A Self-Test on Nanobody Mutations Against an EAL Domain

The target is an EAL domain-containing protein from Enterobacteriaceae, and the sequence shown may be only one domain of it. EAL domains are best known for breaking down the bacterial messenger cyclic di-GMP. The binder is a nanobody, numbered here sequentially along its chain. Every structure and every binding effect described below is computed; none has been measured.

Target sequence: EFGLSSRVDQWVIEHTLAFMDTHRRALPGLRLAINLSPVTLSRSQFPQEVEALLQTYNIEPWQIIFELTENYALSNPELVCQTLEHLRALGCRVAIDDFATGYASYARLKT
Starting binder sequence: QVQLQESGGGLVQAGGSLRLSCAASGNTFSEYTMGWYRQAPGKEREFVAAINTKGRAKYADSVKGRFTISRDNAKNTVYLQMNSLKPEDTAVYYCASGLTDYWGQGTQVTVSS

Here is the predicted structure of the unmutated complex.
């Protein structure tokens, strides 16, 4: 069950980047937000996959905003934090919706 | 669950060549960017090459001109042709994409001087 949500996220990422690359001249500086599930953020391959995607589609990392939705409790906040830091180190923006049930954990991760 | 299986590694002398293969199960292979990564002992896993769904390829600086990535969507397979191998290329090589959730076991490449 959990693998389906992560495959949908990856499909969305691939097609979003392909769209941005195709329309780069018509829509210069376009920024798009991509919602990610906590399951996707926990995949050990995910940061490397994002890096490869950004390189192969010639998208500047600042054009991508990754958003985390509030549909799940985080089961491994340390791993998720590492992944978010990696995405930010690539130059992507990360926006986090309110995780009221996990707020203390997120405050810890930002330090 | 789709699986990626790496193969084609081995022992080769410096200056030699190897061709790695990564086969995927399933019908959605063509919808994903495919990548090769490698990890030498005691080092972090690093990017080697990737090829997107449009066929555009990118390479790490350390392998440009020596390695070629390609894909055969009919066979659900991505390849890494490695020429002019150096001892520094010694590592376990992994393929990856959004088709899988976890790293596989990889394939060992050992380049002797």
């Amino acid at each position: 069950e959990f693998g389906l949500s992560s495959r949908v996220d990856q499909w969305v990422i691939e097609h979003t980047l392909a769209f941005m690359d195709t329309h780069r001249r018509a829509l210069p500086g376009l920024r798009l937000a991509i919602n990610l599930s906590p399951v996707t953020l926990s995949r050990s391959q995910f940061p490397q996959e994002v890096e490869a995607l950004l390189q192969t589609y010639n998208i500047e990392p600042w054009q991508i905003i990754f958003e985390l939705t509030e549909n799940y409790a985080l089961s491994n906040p340390e791993l998720v934090c590492q992944t978010l830091e990696h995405l930010r180190a690539l130059g992507c923006r990360v926006a986090i919706d309110d995780f009221a049930t996990g707020y203390a954990s997120y405050a810890r991760l930002k330090t | 669950q789709v699986q990626l299986q790496e193969s084609g590694g081995g022992l080769v002398q410096a200056g030699g060549s190897l061709r790695l293969s990564c086969a995927a199960s399933g019908n959605t292979f063509s919808e994903y960017t495919m990548g090769w990564y490698r990890q030498a002992p005691g080092k972090e896993r690093e990017f080697v090459a990737a090829i997107n769904t449009k066929g555009r390829a990118k390479y790490a600086d350390s392998v440009k001109g020596r390695f070629t990535i390609s894909r055969d969507n009919a066979k659900n397979t991505v390849y890494l042709q490695m020429n002019s191998l150096k001892p520094e290329d010694t590592a376990v090589y992994y393929c990856a994409s959004g088709l899988t959730d976890y790293w596989g076991q990889g394939t060992q490449v050992t380049v002797s001087s």

The site on the target consists of helical stretches, running from G3 to T22 and from F46 to Y57, with a short loop, R43 to Q45, beside them. It offers acids (E14, D21, E49), greasy side chains (I13, L53) and many polar groups. In the starting model, the binder's CDR1 residue T33 hydrogen-bonds to target E14, its CDR2 residues K54 and R56 form salt bridges with target D21, and its CDR3 lies near target R43 and Q45. This design is the first incumbent. A variant replaces the incumbent only if it is predicted to bind better, and its mutations are then carried forward.

Problem: Take Y to L at position 32 (CDR1) with Y to N at position 102 (CDR3). Does this variant retain less affinity for the target than the incumbent?

Solution: Yes, it is predicted to retain less, so the incumbent stays. Y32 packs against target Q10, and the backbone of Y102 hydrogen-bonds to target Q45. With both mutations, the model offers no placement it can trust. Leucine lacks tyrosine's aromatic ring, which may cost contact at Q10, but the pair is not separated.

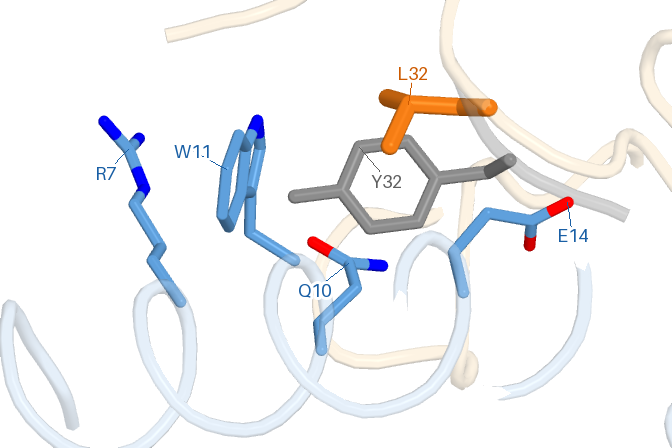
Close-up of Y to L at position 32, with the old side chain gray, the new one orange and target residues R7, Q10, W11 and E14 blue. The close-ups each come from a single predicted structure, whose polar contacts are dashed; the text counts only contacts that most of the models share.

Problem: My colleague thinks that R to M at position 56 (CDR2) with S to A at position 97 (CDR3) makes the binder bind more poorly than the incumbent. Is that true?

Solution: Yes, your colleague is right, as far as prediction goes; the incumbent stays. R56 forms a salt bridge with target D21 and hydrogen-bonds to the backbone of T56, while S97 reaches target R43 through its own backbone. The variant's modelled position is unreliable. Methionine carries no charge to pair with D21, a likely part of the loss.

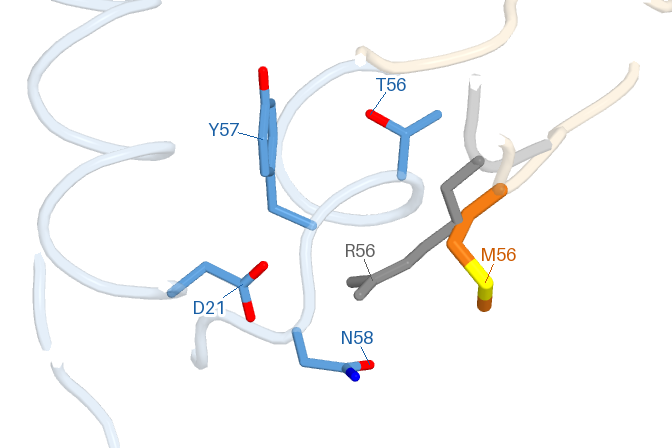
Close-up of R to M at position 56, with target residues D21, T56, Y57 and N58.

Problem: Suppose the incumbent acquires T to V at position 33 (CDR1), K to Y at position 54 (CDR2) and S to N at position 97 (CDR3). Which direction would binding move?

Solution: Downward, most likely, and the incumbent stays. T33 hydrogen-bonds to target E14 and packs on L53; K54 has a salt bridge with D21, a hydrogen bond to T22 and packing on Y57; the S97 backbone holds R43. No dependable pose emerges for the variant. Losing the lysine's charge opposite D21 probably hurts, though three changes share the blame.

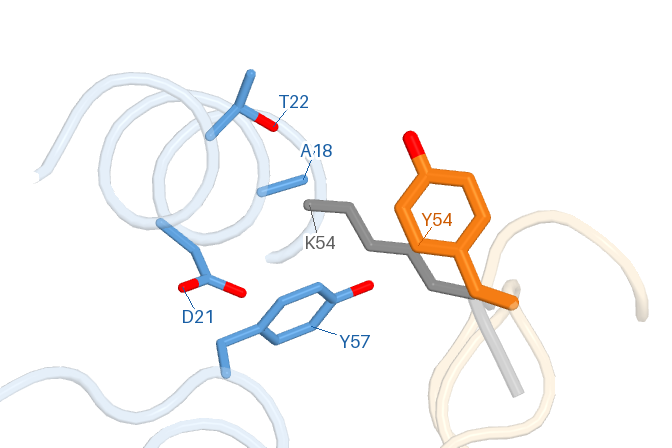
Close-up of K to Y at position 54, laid onto the earlier design's pose, with target residues A18, D21, T22 and Y57.

Problem: Consider T to L at position 28 (CDR1), L to K at position 99 and T to F at position 100 (both CDR3). What is your best estimate: does the trio strengthen, weaken or preserve binding?

Solution: It weakens binding, by this computed estimate, and is dropped. T28 has no steady contact and L99 only brushes target R7, whereas T100 hydrogen-bonds to R43 through its backbone and also to Q45. The variant cannot be placed with confidence. Lysine at 99 may bring a positive charge near the positive R7.

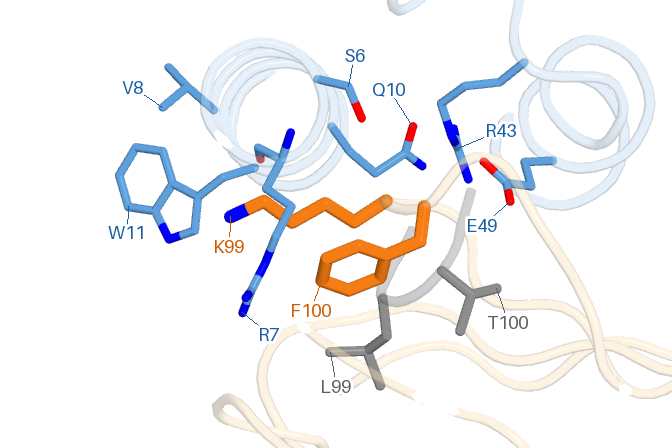
Close-up of L to K at position 99 and T to F at position 100, laid onto the earlier design's pose, with target residues S6, R7, V8, Q10, W11, R43 and E49.

Problem: Should K to M at position 58 (CDR2) with S to T at position 97 (CDR3) go into the affinity-maturation round?

Solution: No; the pair is predicted to undermine binding, and the incumbent stays. K58 packs on target Q55 and T56, and the S97 backbone bonds to R43. The model gives the variant no trustworthy pose, and the old contacts alone do not explain the loss.

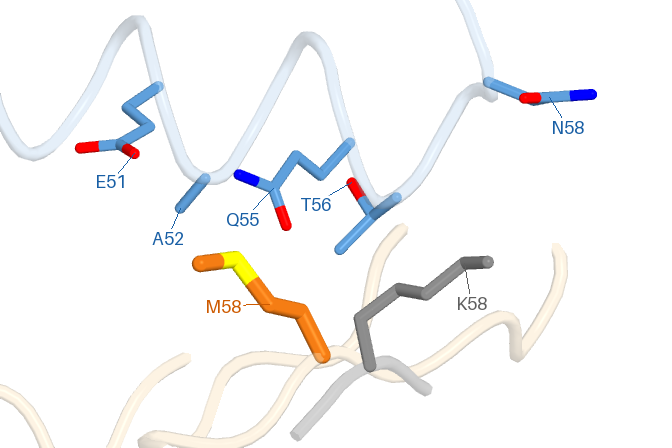
Close-up of K to M at position 58, with target residues E51, A52, Q55, T56 and N58.

Problem: What happens to affinity when A to N at position 50 (CDR2), T to N at position 100 and Y to L at position 102 (both CDR3) are introduced together?

Solution: Affinity is predicted to fall, so none is kept. A50 packs on target A52; T100 bonds to R43 and Q45; the Y102 backbone bonds to Q45. The variant's pose is too uncertain to read. Asparagine is larger and more polar than alanine, which may suit the spot by A52 poorly.

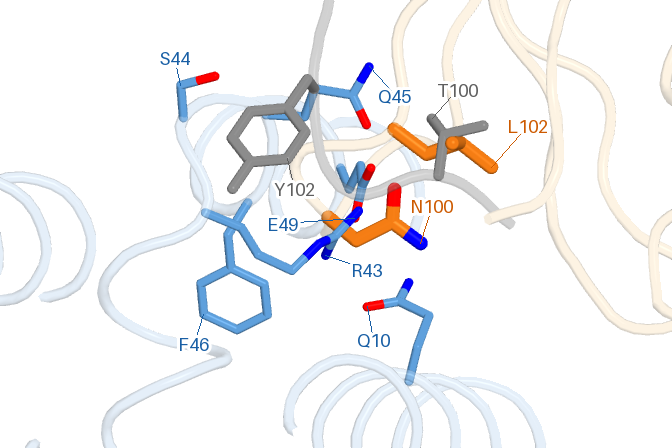
Close-up of T to N at position 100 and Y to L at position 102, laid onto the earlier design's pose, with target residues Q10, R43, S44, Q45, F46 and E49.

Problem: Now G to V at position 98 with Y to E at position 102, both in CDR3. Does this variant retain less affinity than the incumbent?

Solution: No, it is predicted to hold more, and it becomes the incumbent with both mutations. G98 merely skims the target, while V98 packs on E49 and L53. Y102 gives up its backbone bond to Q45, and E102 has no steady contact. The pose shifts: Y32 now packs on W11 and E14 and L99 on Q10, while Y37 (framework) loses Q48. Valine's added nonpolar surface plausibly helps, but the two mutations are not tested apart.

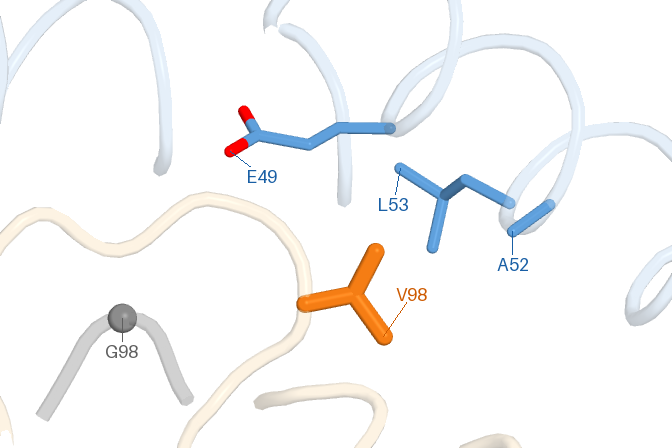
Close-up of G to V at position 98, with the old binder laid onto the new pose and target residues E49, A52 and L53.

Problem: Is it true, as my colleague thinks, that T to F at position 33 (CDR1) with L to Y at position 99 (CDR3) binds the target more poorly than the incumbent?

Solution: Yes, your colleague is right: the predicted drop is large, and the incumbent stays. T33 hydrogen-bonds to target E14, and L99 now nestles among Q10, I13, F46, E49 and L53. The variant yields no convincing pose. Phenylalanine has no hydroxyl to replace threonine's, one possible cause.

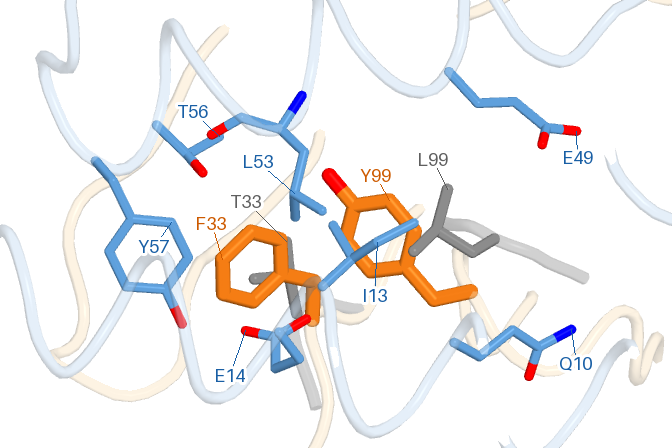
Close-up of L to Y at position 99 and T to F at position 33, laid onto the earlier design's pose, with target residues Q10, I13, E14, E49, L53, T56 and Y57.

Problem: In a hypothetical where the incumbent acquires only A to S at position 50 (CDR2), which direction would binding move?

Solution: Sharply downward, by prediction, so alanine stays. As the sole mutation, it bears the whole loss. Yet A50 makes only marginal contact with target T56, and the variant's pose is not reliable, so the contacts do not account for so large a drop.

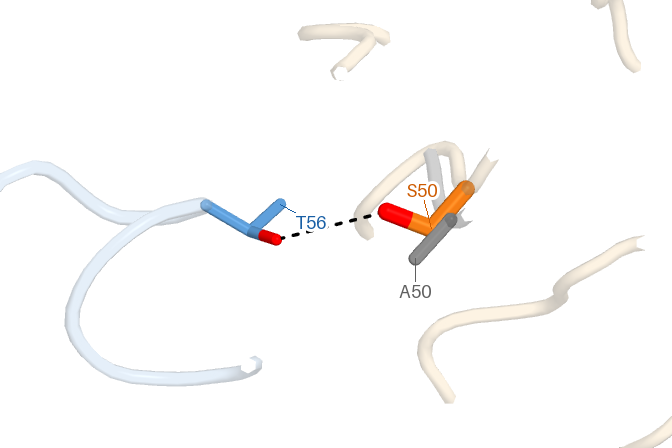
Close-up of A to S at position 50, with target residue T56.

Problem: Could you estimate whether N to Y at position 27 (CDR1), R to N at position 56 (CDR2) and T to G at position 100 (CDR3) strengthen, weaken or preserve binding?

Solution: Together they strengthen it, by this computed estimate, and all three join the incumbent. Position 27 has no steady contact before or after. R56 had already lost D21 in the shifted pose, keeping only T56 and the backbone of Y57; N56 just grazes T56. G100 gives up the backbone bond to R43. Elsewhere, T33 and T53 gain bonds to Y57 and T53 packs on E14, while L99 loses F46 and D101 loses R43. The gains at Y57 may contribute, but no single mutation earns the credit.

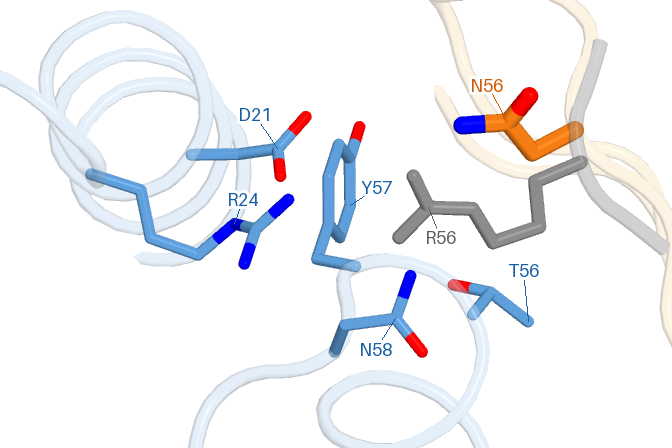
Close-up of R to N at position 56, with target residues D21, R24, T56, Y57 and N58.

Problem: Should T to I at position 33 (CDR1) with N to M at position 52 (CDR2) go into the affinity-maturation round?

Solution: No; the pair is predicted to undermine binding severely, and the incumbent stays. T33 hydrogen-bonds to target E14 and Y57, and N52 bonds to the backbone of T56 while packing on T56 and Y57. The variant has no credible pose. Both replacements are nonpolar side chains that cannot hydrogen-bond, a probable reason.

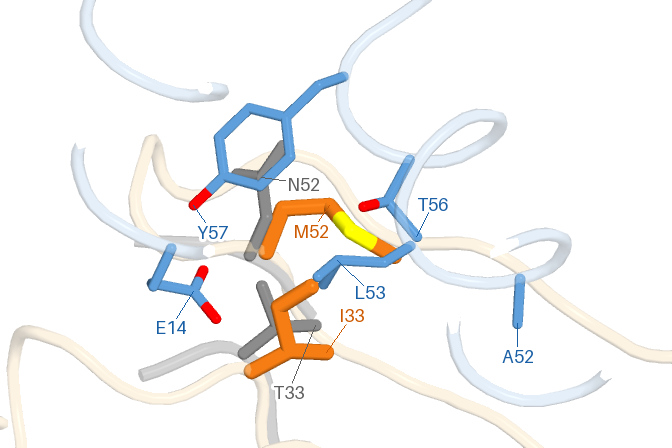
Close-up of T to I at position 33 and N to M at position 52, laid onto the earlier design's pose, with target residues E14, A52, L53, T56 and Y57.

Problem: What happens to affinity when K to A at position 58 (CDR2) is introduced alone?

Solution: Affinity is predicted to rise by a large margin, and A58 joins the incumbent. K58 bonds to and packs on target Q55; A58 packs on A52 and Q55. The pose shifts, so that Y37 bonds to and packs on E49 and the F47 backbone bonds to Q45. In exchange, E31 loses W11, T33 loses Y57 and T53 loses its packing on E14. The small, nonpolar alanine probably suits the surface at A52 better than a charged lysine.

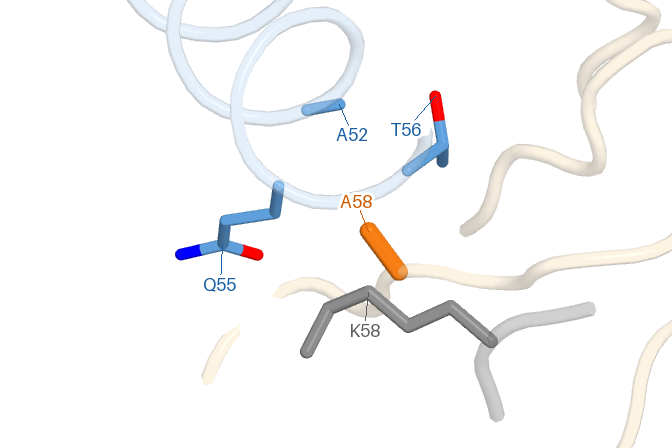
Close-up of K to A at position 58, with target residues A52, Q55 and T56.

Problem: Does the variant with T to Y at position 33 (CDR1), K to T at position 54 and N to Q at position 56 (both CDR2) retain less affinity than the incumbent?

Solution: Yes, far less, by prediction, and the incumbent stays. T33 bonds to target E14 and packs on L53, K54 has its salt bridge with D21, and N56 now bonds to the backbone of T56. No firm pose results. Threonine at 54 cannot supply the charge facing D21, a likely contributor among the three.

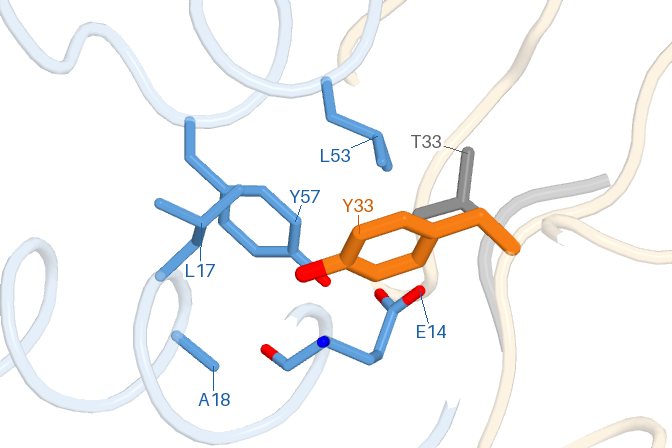
Close-up of T to Y at position 33, laid onto the earlier design's pose, with target residues E14, L17, A18, L53 and Y57.

Problem: My colleague thinks that N to R at position 56 with A to K at position 58, both in CDR2, binds more poorly than the incumbent. I would value your opinion.

Solution: Your colleague is right, and the predicted loss is large; N56 and A58 stay. R56 regains a salt bridge with target D21 but sits near the like-charged R24, and K58 packs on Q55 and T56. E31 regains W11 and T53 regains E14, yet Y37 loses E49 and the F47 backbone loses Q45. The recovered salt bridge evidently does not compensate in the model.

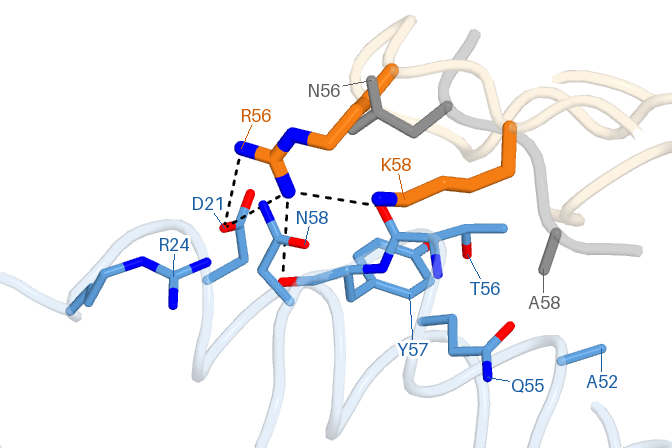
Close-up of N to R at position 56 and A to K at position 58, with target residues D21, R24, A52, Q55, T56, Y57 and N58.

Problem: If the present incumbent acquires A to S at position 50 (CDR2), the mutation already met on an earlier incumbent, which way would binding move?

Solution: Steeply downward, most likely, so alanine stays again. S50 gains a hydrogen bond to target T56, A58 packs on T56 and the L99 backbone bonds to Q10. Against that, Y37 loses E49 and the F47 backbone loses Q45. The added polar group may disturb the fit that supports those framework contacts.

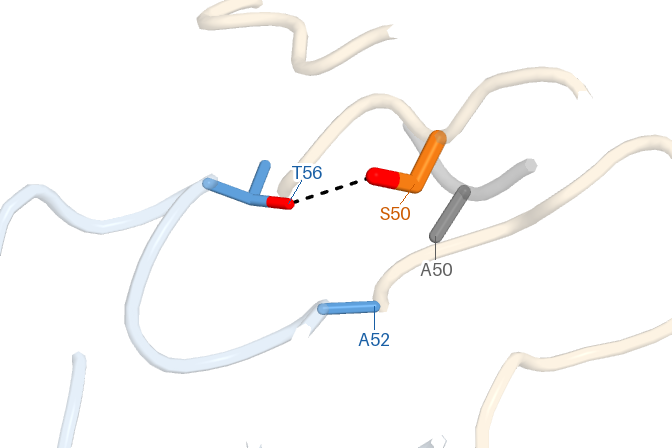
Close-up of A to S at position 50, with target residues A52 and T56.

Problem: What is your best estimate for T to V at position 33 (CDR1) with V to I at position 98 and D to P at position 101 (both CDR3): stronger, weaker or unchanged binding?

Solution: Weaker, by this computed estimate, and the incumbent stays. V33 packs on target E14, L53 and Y57 but loses both hydrogen bonds to E14. I98 keeps the contacts of V98, and P101 packs on R7, where D101 only brushed G3 and S6. Y37 gains Q45 and the L99 backbone gains S6, but the F47 backbone loses Q45 and the L99 backbone loses R43. Valine's missing hydroxyl is a plausible cause, not an isolated one.

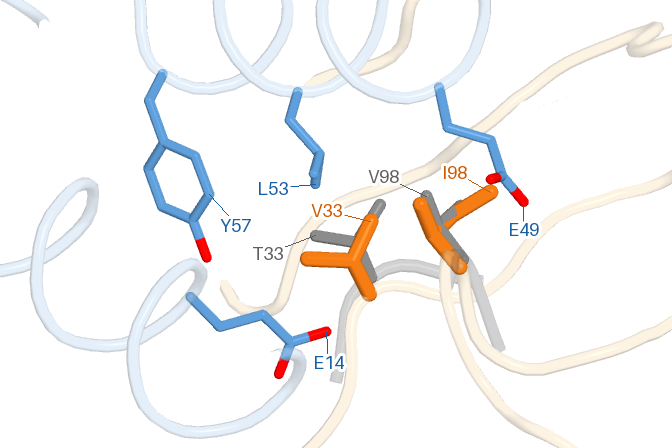
Close-up of V to I at position 98 and T to V at position 33, with target residues E14, E49, L53 and Y57.

The best design overall is therefore the incumbent that took on A58, which also carries Y27, N56, V98, G100 and E102. It is predicted to bind far better than the starting design.

Final binder sequence: QVQLQESGGGLVQAGGSLRLSCAASGYTFSEYTMGWYRQAPGKEREFVAAINTKGNAAYADSVKGRFTISRDNAKNTVYLQMNSLKPEDTAVYYCASVLGDEWGQGTQVTVSS

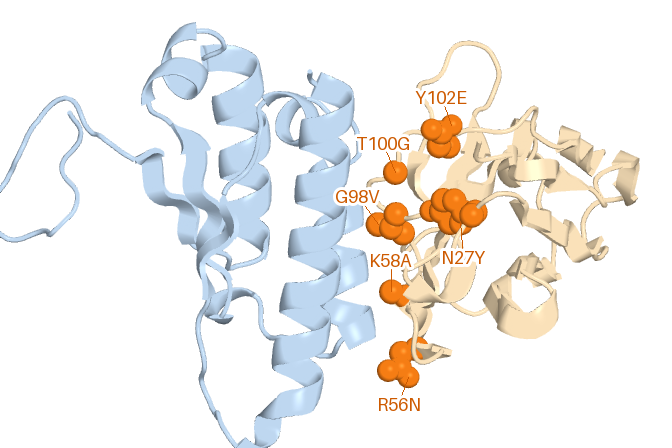
The whole final complex, with the target pale blue, the binder pale orange and the side chains that differ from the start shown as orange spheres.

What does this target want from a binder? The clearest lessons come from mutations tested alone. At position 58, the predictions favor a small, nonpolar alanine beside target A52 and Q55. At position 50 they favor keeping alanine, since serine costs heavily on two different incumbents.

The other lessons are less certain, because the mutations came in groups. Position 33 appears to want threonine, bonded to E14 and packed on L53: valine, isoleucine, phenylalanine and tyrosine all appear only in losing variants. Position 54 seems to want a positive charge facing D21, and position 52 a polar asparagine reaching the backbone of T56. In CDR3, valine at 98 and leucine at 99 supply nonpolar packing around E49 and L53, while glycine at 100 is compatible with the backbone bond to R43. Asparagine at 56 serves the final pose, where arginine's salt bridge with D21 does not guarantee a gain. The predictions favor avoiding polar additions at 50, loss of charge at 54, and changes that cost Y37 its contact with E49 or the F47 backbone its bond to Q45.